# Nanobody variants against a Shimwellia cupin domain protein

The target is a cupin domain protein from Shimwellia.

Target sequence: MKRPDYIKHWHVLEGPDNAGYPGSDEKFAISTPVARHVGLRRLGVSHIRLPPGRRTSYPYAQSSDELYIYVLEGYPQVWVNGSLHELSPGDSVGFVPGTGLCHTFLNNTAEDVRFLVVEEPPHPDNRTYFPLNPGYAATRHDRWIDHPPQFFGAHDGKPDQLKKPRR

Starting nanobody, numbered sequentially along the chain: QVQLVESGGGLVQAGDSLRLSCAASGRLDFIRAMGWFRQAPGKERERVASIKIVDGKTDYADSVKGRFTISRDNAKRTLYLQMNTLKPEDTAVYYCAAPGLFHVFYWGQGTQVTVSS

The predicted pose of the binder on its target:
């Protein structure tokens, strides 16, 4: 029996493993825009699969757009301003825009992590701050210069697998 | 997020023109910009051209200004790169890309352009 077009499973919709930044070989999460696949235009809902040893992005904060993340499967860490916080299925994290709290999610486990991510349509005036990747930040047209001052802990936002080996 | 497929590459002679295409599908409503990048053997991937979706403003690397033109067809969900007056130094794999969720870029598989002298 054929399912209606508005009923989809993320596994059938998942696309290629093609996320990355210019000038880097680093691989990131595999994102599936599940809400868009059924025609929603205003609700941004994505399924995220984060394979072992990866993170979701360079650490960043943004000035205007809201982001909410819900852990579906696995035990990721959320990195916030240099500190790690352990997460488990059922935990969720919201990032209030404008605060300057820089964030990313890490998978230091041997299994996939899965998230549901909710976002609003992007604001034209949204600006971004990449404290640990200034070379990349310099290439962007939306730099957030006047963000609130931030204090950073010691962690560099990289999963253990990406850390440089002993010389 | 976005599925991107480049086409139109090939072997041409210096002075020739090529037009690259990038078919885009998926989460297009949340994309604010798209661009073309290229990577020559032994070099880092570099930006060639970009276009803002809302207002159509374009930006070009200095090495291609006046020779390359980026454009987009909303109805066909296709990004184009018109490359005129090609030089051997334009030889590279050309990638189309768009930033998406978490402000990370989503890349196509690339298409090879080879310009012989």
């Amino acid at each position: 029996m054929k399912r209606p077009d508005y009923i989809k499973h993320w596994h059938v919709l998942e696309g290629p493993d093609n996320a990355g930044y210019p000038g880097s070989d680093e691989k990131f999460a595999i994102s599936t825009p599940v809400a868009r696949h059924v025609g929603l235009r205003r609700l941004g809902v994505s399924h995220i699969r984060l394979p072992p040893g990866r993170r979701t992005s360079y650490p960043y904060a943004q000035s205007s757009d809201e982001l909410y993340i819900y852990v579906l499967e696995g035990y990721p860490q959320v990195w916030v301003n240099g500190s790690l916080h352990e997460l488990s299925p059922g935990d969720s994290v919201g990032f209030v825009p404008g605060t300057g709290l820089c964030h990313t999610f890490l998978n230091n486990t041997a299994e996939d992590v899965r998230f549901l991510v909710v976002e609003e349509p992007p604001h034209p005036d949204n600006r971004t701050y990449f404290p640990l990747n200034p070379g990349y930040a310099a290439t962007r047209h939306d730099r957030w210069i006047d963000h609130p001052p931030q204090f950073f802990g010691a962690h560099d936002g990289k999963p253990d697998q990406l850390k440089k080996p002993r010389r | 997020q976005v599925q991107l497929v480049e086409s139109g590459g090939g072997l041409v002679q210096a002075g020739d023109s090529l037009r690259l295409s990038c078919a885009a599908s998926g989460r297009l409503d949340f994309i604010r910009a798209m661009g073309w990048f290229r990577q020559a053997p032994g070099k880092e991937r570099e930006r060639v051209a970009s276009i803002k979706i809302v207002d159509g403003k374009t930006d070009y690397a200095d090495s291609v200004k006046g020779r390359f033109t980026i454009s987009r067809d909303n109805a066909k969900r296709t990004l184009y790169l018109q490359m005129n007056t090609l030089k051997p130094e334009d030889t590279a794999v050309y990638y189309c890309a768009a930033p998406g969720l978490f402000h990370v870029f989503y890349w196509g598989q690339g298409t090879q352009v080879t310009v012989s002298s």

All structures and binding outcomes here come from prediction rather than measurement.

## CDR1 and the tip of CDR3

What does D29->S/F30->Y/Y106->N do to the starting nanobody? D29 forms a salt bridge with target R36, F30 lies against target R36, G44 and E119 through P122, and Y106 rests on target A19.

Result: Predicted affinity rises, and this variant becomes the template, the design on which further swaps are made. N106 hydrogen-bonds to target N18, but the salt bridge disappears and Y30 keeps only R36, so the contacts do not readily explain the gain.

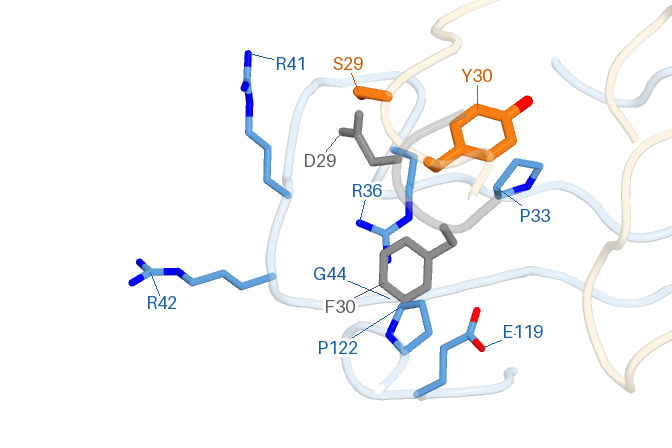
F30->Y and D29->S near target R36, E119 and P122, with old side chains gray, new ones orange and target residues blue. Dashes in these pictures mark polar contacts in a single prediction; a bond that most other predictions lack is treated as absent in the text.

How do the larger rings of Y30->W/L101->F fare? Y30 leans on target R36, and L101 meets hydrophobic target residues I48 and V117.

Result: Predicted affinity is lower. W30 spreads across target E119 through P122, while F101 loses V117 and reaches polar target S31, S46 and E119. Either ring may be too bulky.

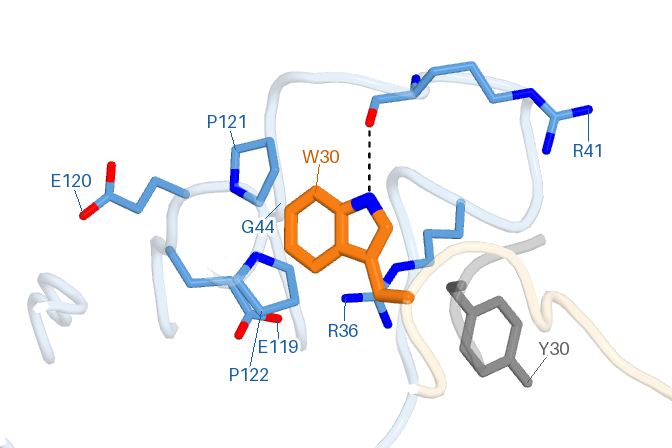
Y30->W beside target R36, R41 and E119 through P122.

What about Y30->E/H103->I? Y30 still touches target R36, while H103 sits against target Y60 and T128 and hydrogen-bonds to Q62.

Result: The calculation disfavors the pair. E30 finds no stable partner despite the nearby arginine. I103 keeps its neighbors but cannot hydrogen-bond through its side chain, so both losses may contribute.

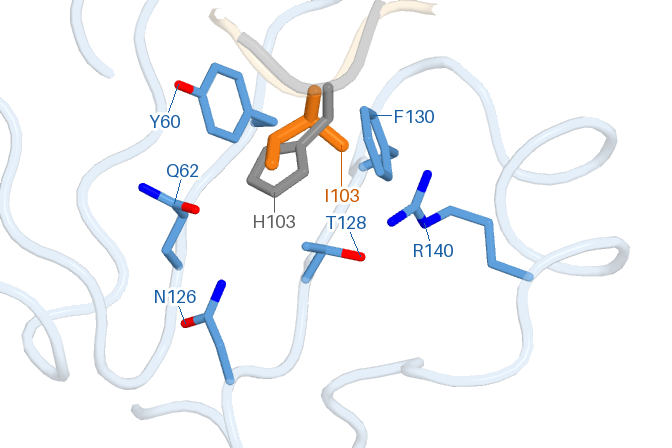
H103->I among target Y60, Q62, T128 and F130.

## The CDR3 core

What follows from D59->G/F102->Y/V104->F? D59 grazes target H141, F102 nestles among target I48, T56, Y60 and L67, and V104 fits against target A19, G20, Y21, F28 and S57.

Result: Predicted affinity falls sharply. Y102 leaves I48 and L67, F104 leaves F28 and S57, and G59 has no steady contact. An added hydroxyl and a bulky ring may unseat the loop from its hydrophobic surroundings.

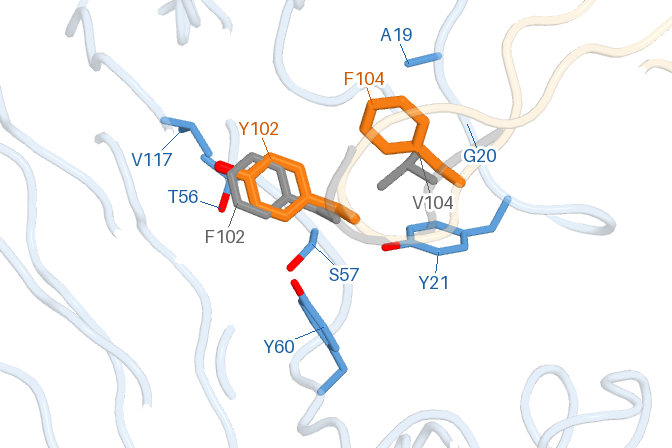
F102->Y and V104->F with target A19, Y21, T56 and Y60.

How does the same region take V104->R/F105->Y/N106->Y? V104 occupies the site beside target Y21 and F28, F105 contacts target P22 and Y136, and N106 bonds to target N18.

Result: Predicted affinity is far lower. Y105 preserves the old contacts, and Y106 returns to target A19. R104 hydrogen-bonds to target A29, S31 and T56, but confining a long, charged side chain here plausibly costs more than those bonds repay.

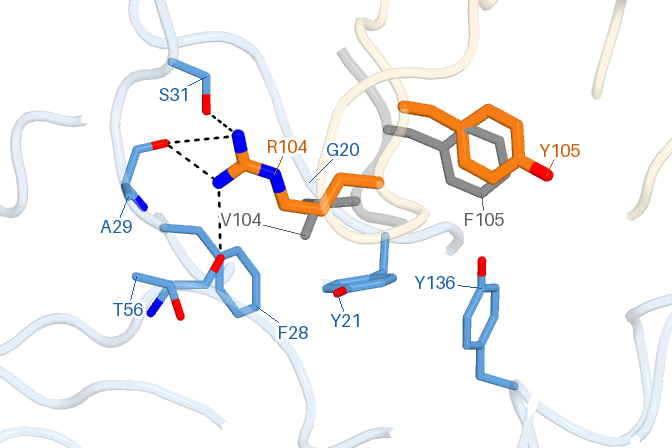
V104->R and F105->Y near target Y21, F28, S31 and Y136.

Does R27->S/D59->N/H103->E change the picture? R27 bonds to the backbone of target H37 and touches G39, D59 skims target H141, and H103 bonds to target Q62.

Result: Predicted affinity decreases. S27 settles against target P33 and R36, and N59 has no lasting contact. E103 gains a salt bridge with target R140, but loses the Q62 bond and approaches negative D142, which may outweigh the new pairing.

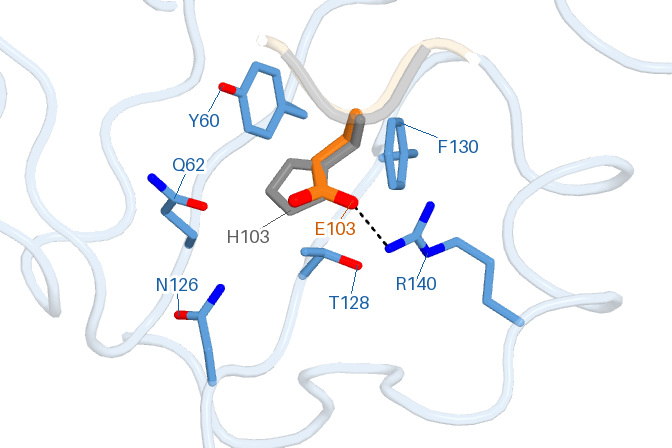
H103->E with target Y60, Q62, T128 and R140.

And P99->L/V104->L/N106->Y? P99 has no steady partner, V104 adjoins target A19 through Y21, F28 and S57, and N106 bonds to target N18.

Result: Predicted affinity increases, making this the template. L99 brushes target Y136 and R140, L104 keeps the valine's neighbors except S57, and Y106 covers target A19. Binder Y30 also trades target R36 for a bond to the backbone of R41. Replacing proline may let CDR3 settle differently, though no swap is isolated.

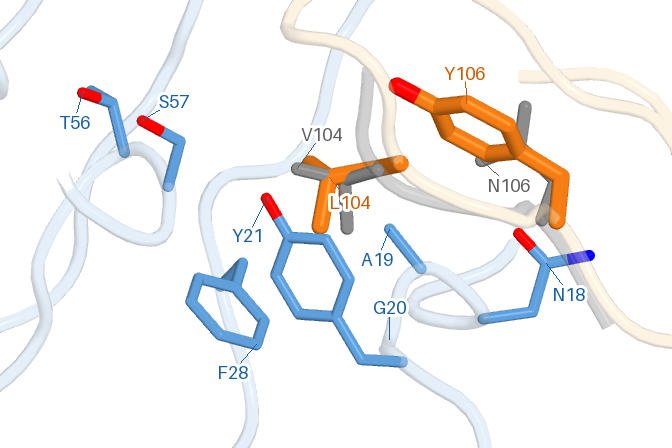
V104->L and N106->Y beside target N18, A19, Y21 and F28.

Where does L28->S/L99->F/F105->L lead? L28 lightly touches target P33 and R36, and L99 target Y136 and R140. F105 lies on target P22 and Y136, with a backbone bond to G20.

Result: This variant is disfavored by the calculation. S28 remains peripheral, and F99 gains contact with target R140 and H141. L105 holds the backbone bond but loses P22, suggesting that a flat ring covers that proline better.

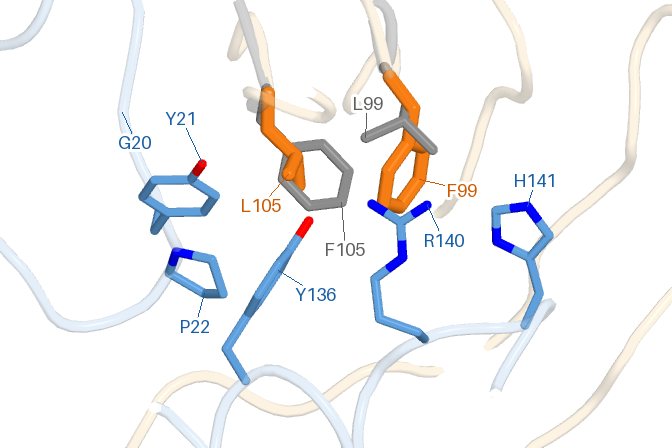
F105->L and L99->F near target P22, Y136, R140 and H141.

What happens with the flexible side chains of H103->K/L104->M? H103 now bonds to target Q62 and R140 while contacting Y60 and T128, and L104 meets target A19 through Y21 and F28.

Result: Predicted affinity falls. K103 retains Q62 and forms a salt bridge with target D65, but gives up R140. M104 adds target S57. Immobilizing these flexible chains may cost more than their new contacts supply.

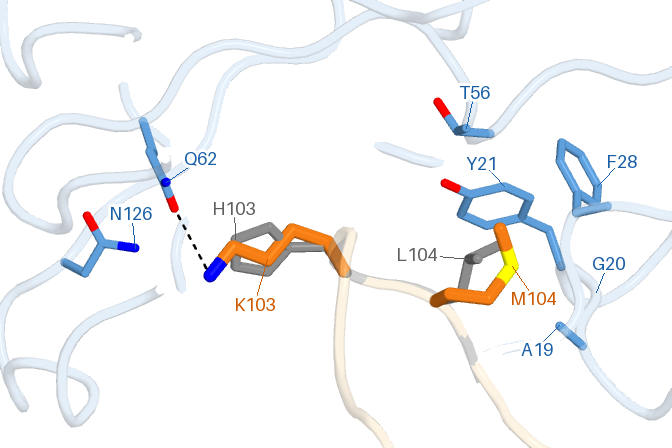
H103->K and L104->M with target Y21, F28 and Q62.

## CDR2 and the neighboring loops

What do the smaller side chains of K52->V/L104->V bring? K52, in CDR2, only grazes target P124, while L104 sits beside target Y21 and F28.

Result: Predicted affinity is higher, and the template takes both swaps. V52 rests against target H141, and V104 keeps the leucine's contacts. Exchanging a loosely engaged charge for a compact hydrophobic contact may help, although valine could also fit better at 104.

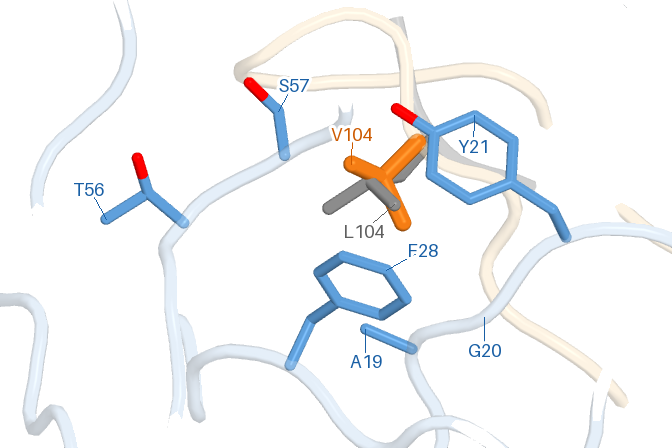
L104->V against target A19, G20, Y21 and F28.

How much does L28->V/V104->I matter? L28 sits at the fringe of target P33 and R36, and V104 touches target A19 through Y21 and F28.

Result: Predicted affinity is essentially unchanged, so the template stays. Both replacements keep the same neighbors, suggesting that modest aliphatic changes are tolerated.

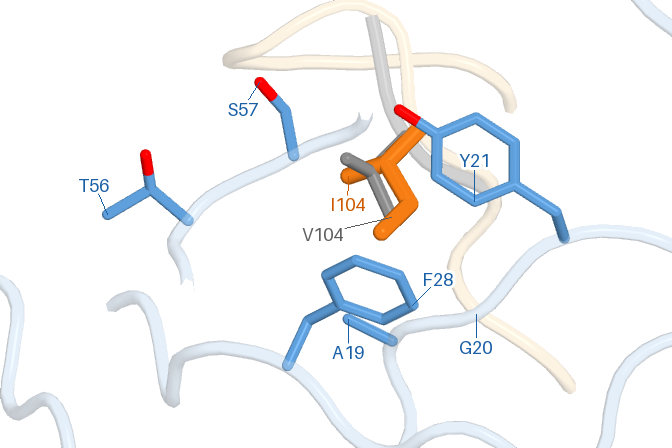
V104->I beside target A19, G20, Y21 and F28.

What of R27->H/R32->Y/V54->F? R27 lies along target R36 and H37, R32 pairs with target E119 and touches P122, and V54 meets target P124.

Result: Predicted affinity holds about level, and the template is retained. H27 and F54 keep their predecessors' partners. Y32 stays on P122 and replaces the salt bridge with a hydrogen bond to target D65, so that bridge appears replaceable.

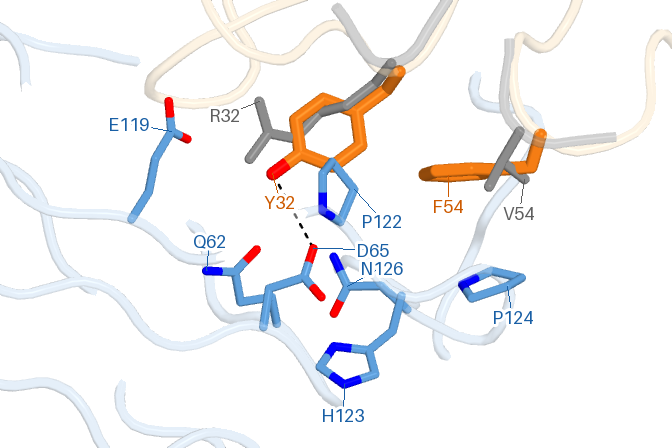
R32->Y and V54->F near target D65, E119, P122 and P124.

## The target's strands and the edge of CDR3

How does A33->T/L101->W fare? A33 makes slight contact with target H141, and L101 rests on target I48 and V117.

Result: Predicted affinity decreases steeply. T33 remains marginal, whereas W101 keeps the leucine's partners and extends to target S31, L67 and E119. The extra contacts do not explain the drop, but crowding would fit the earlier phenylalanine variant too.

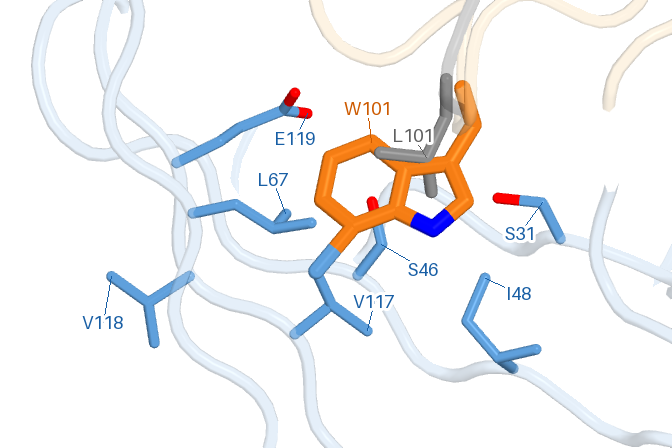
L101->W among target S31, I48, L67, V117 and E119.

What comes of L28->M/Y30->Q/L101->P? L28 skims target P33 and R36, and L101 contacts target I48 and V117. Y30 now bonds to the backbone of target R41 and R42 and covers G44 and E119 through P122.

Result: Predicted affinity is lower. M28 stays peripheral, Q30 retains only G44 and E119, and P101 leaves its hydrophobic partners. Binder F102 also loses target L67. Poorer packing at both sites is a likely cause.

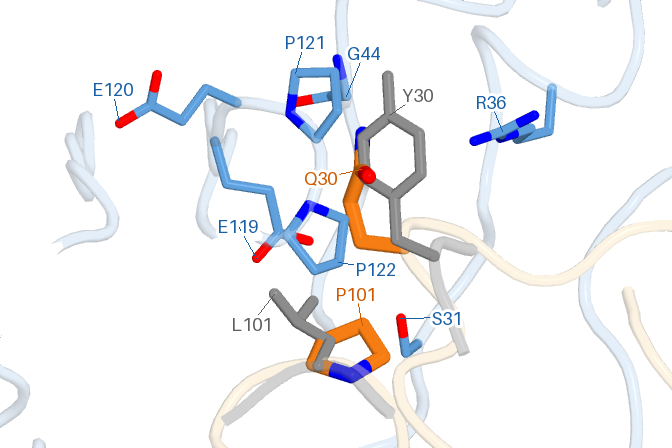
Y30->Q and L101->P with target S31, G44, E119 and P122.

And L99->I/F105->Y/Y106->R? L99 brushes target Y136, R140 and H141, F105 lies against target Y21, P22 and Y136, and Y106 covers target N18, A19 and S31.

Result: The calculation disfavors this combination. I99 slips from H141, Y105 keeps the same contacts, and R106 retains N18 and A19 while hydrogen-bonding to S31. Such small shifts leave the decline unexplained.

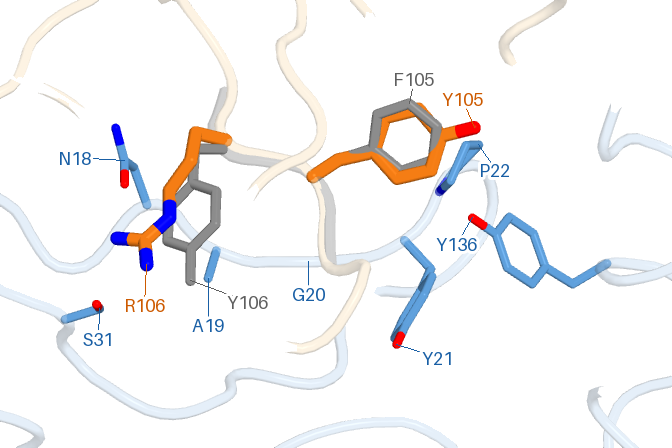
F105->Y and Y106->R near target N18, A19, P22, S31 and Y136.

## What the target wants

The best design is the K52->V/L104->V template, with a confidently modelled interface and much higher predicted affinity than the start. Its net swaps are D29->S/F30->Y/K52->V/P99->L.

Final sequence: QVQLVESGGGLVQAGDSLRLSCAASGRLSYIRAMGWFRQAPGKERERVASIVIVDGKTDYADSVKGRFTISRDNAKRTLYLQMNTLKPEDTAVYYCAALGLFHVFYWGQGTQVTVSS

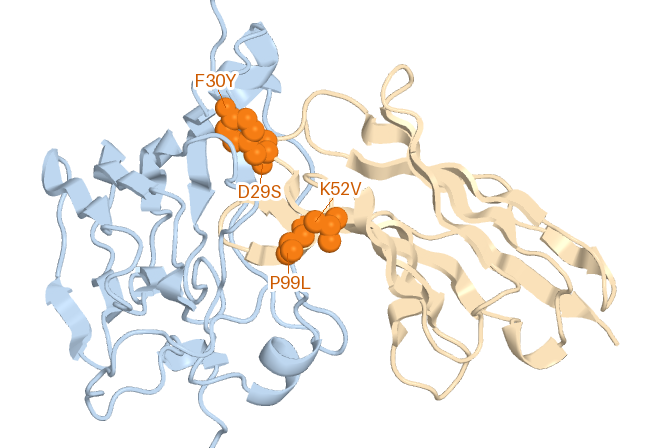
The whole final complex, with the target pale blue, the binder pale orange and side chains that differ from the start as orange spheres.

The predictions favor an interface carried by CDR3, although every variant combines swaps, so individual preferences are inferences. They favor binder L101 and F102 on the hydrophobic patch around target I48, H103 bonding to target Q62 and R140, and a branched aliphatic residue at 104 beside target Y21 and F28. Binder F105 and framework W107 cover target P22 and bond to the backbone of G20.

Around this core, the calculation favors binder Y30 across target E119 through P122, V52 against target H141, and leucine at 99. Binder positions 27, 28, 32 and 54 look more permissive. It disfavors variants with aromatic rings or proline at 101, charged or purely aliphatic residues at 103, bulky or long flexible chains at 104, and added hydroxyls at 102 or 105. On this target, extra contacts and new salt bridges are no guarantee of higher predicted affinity.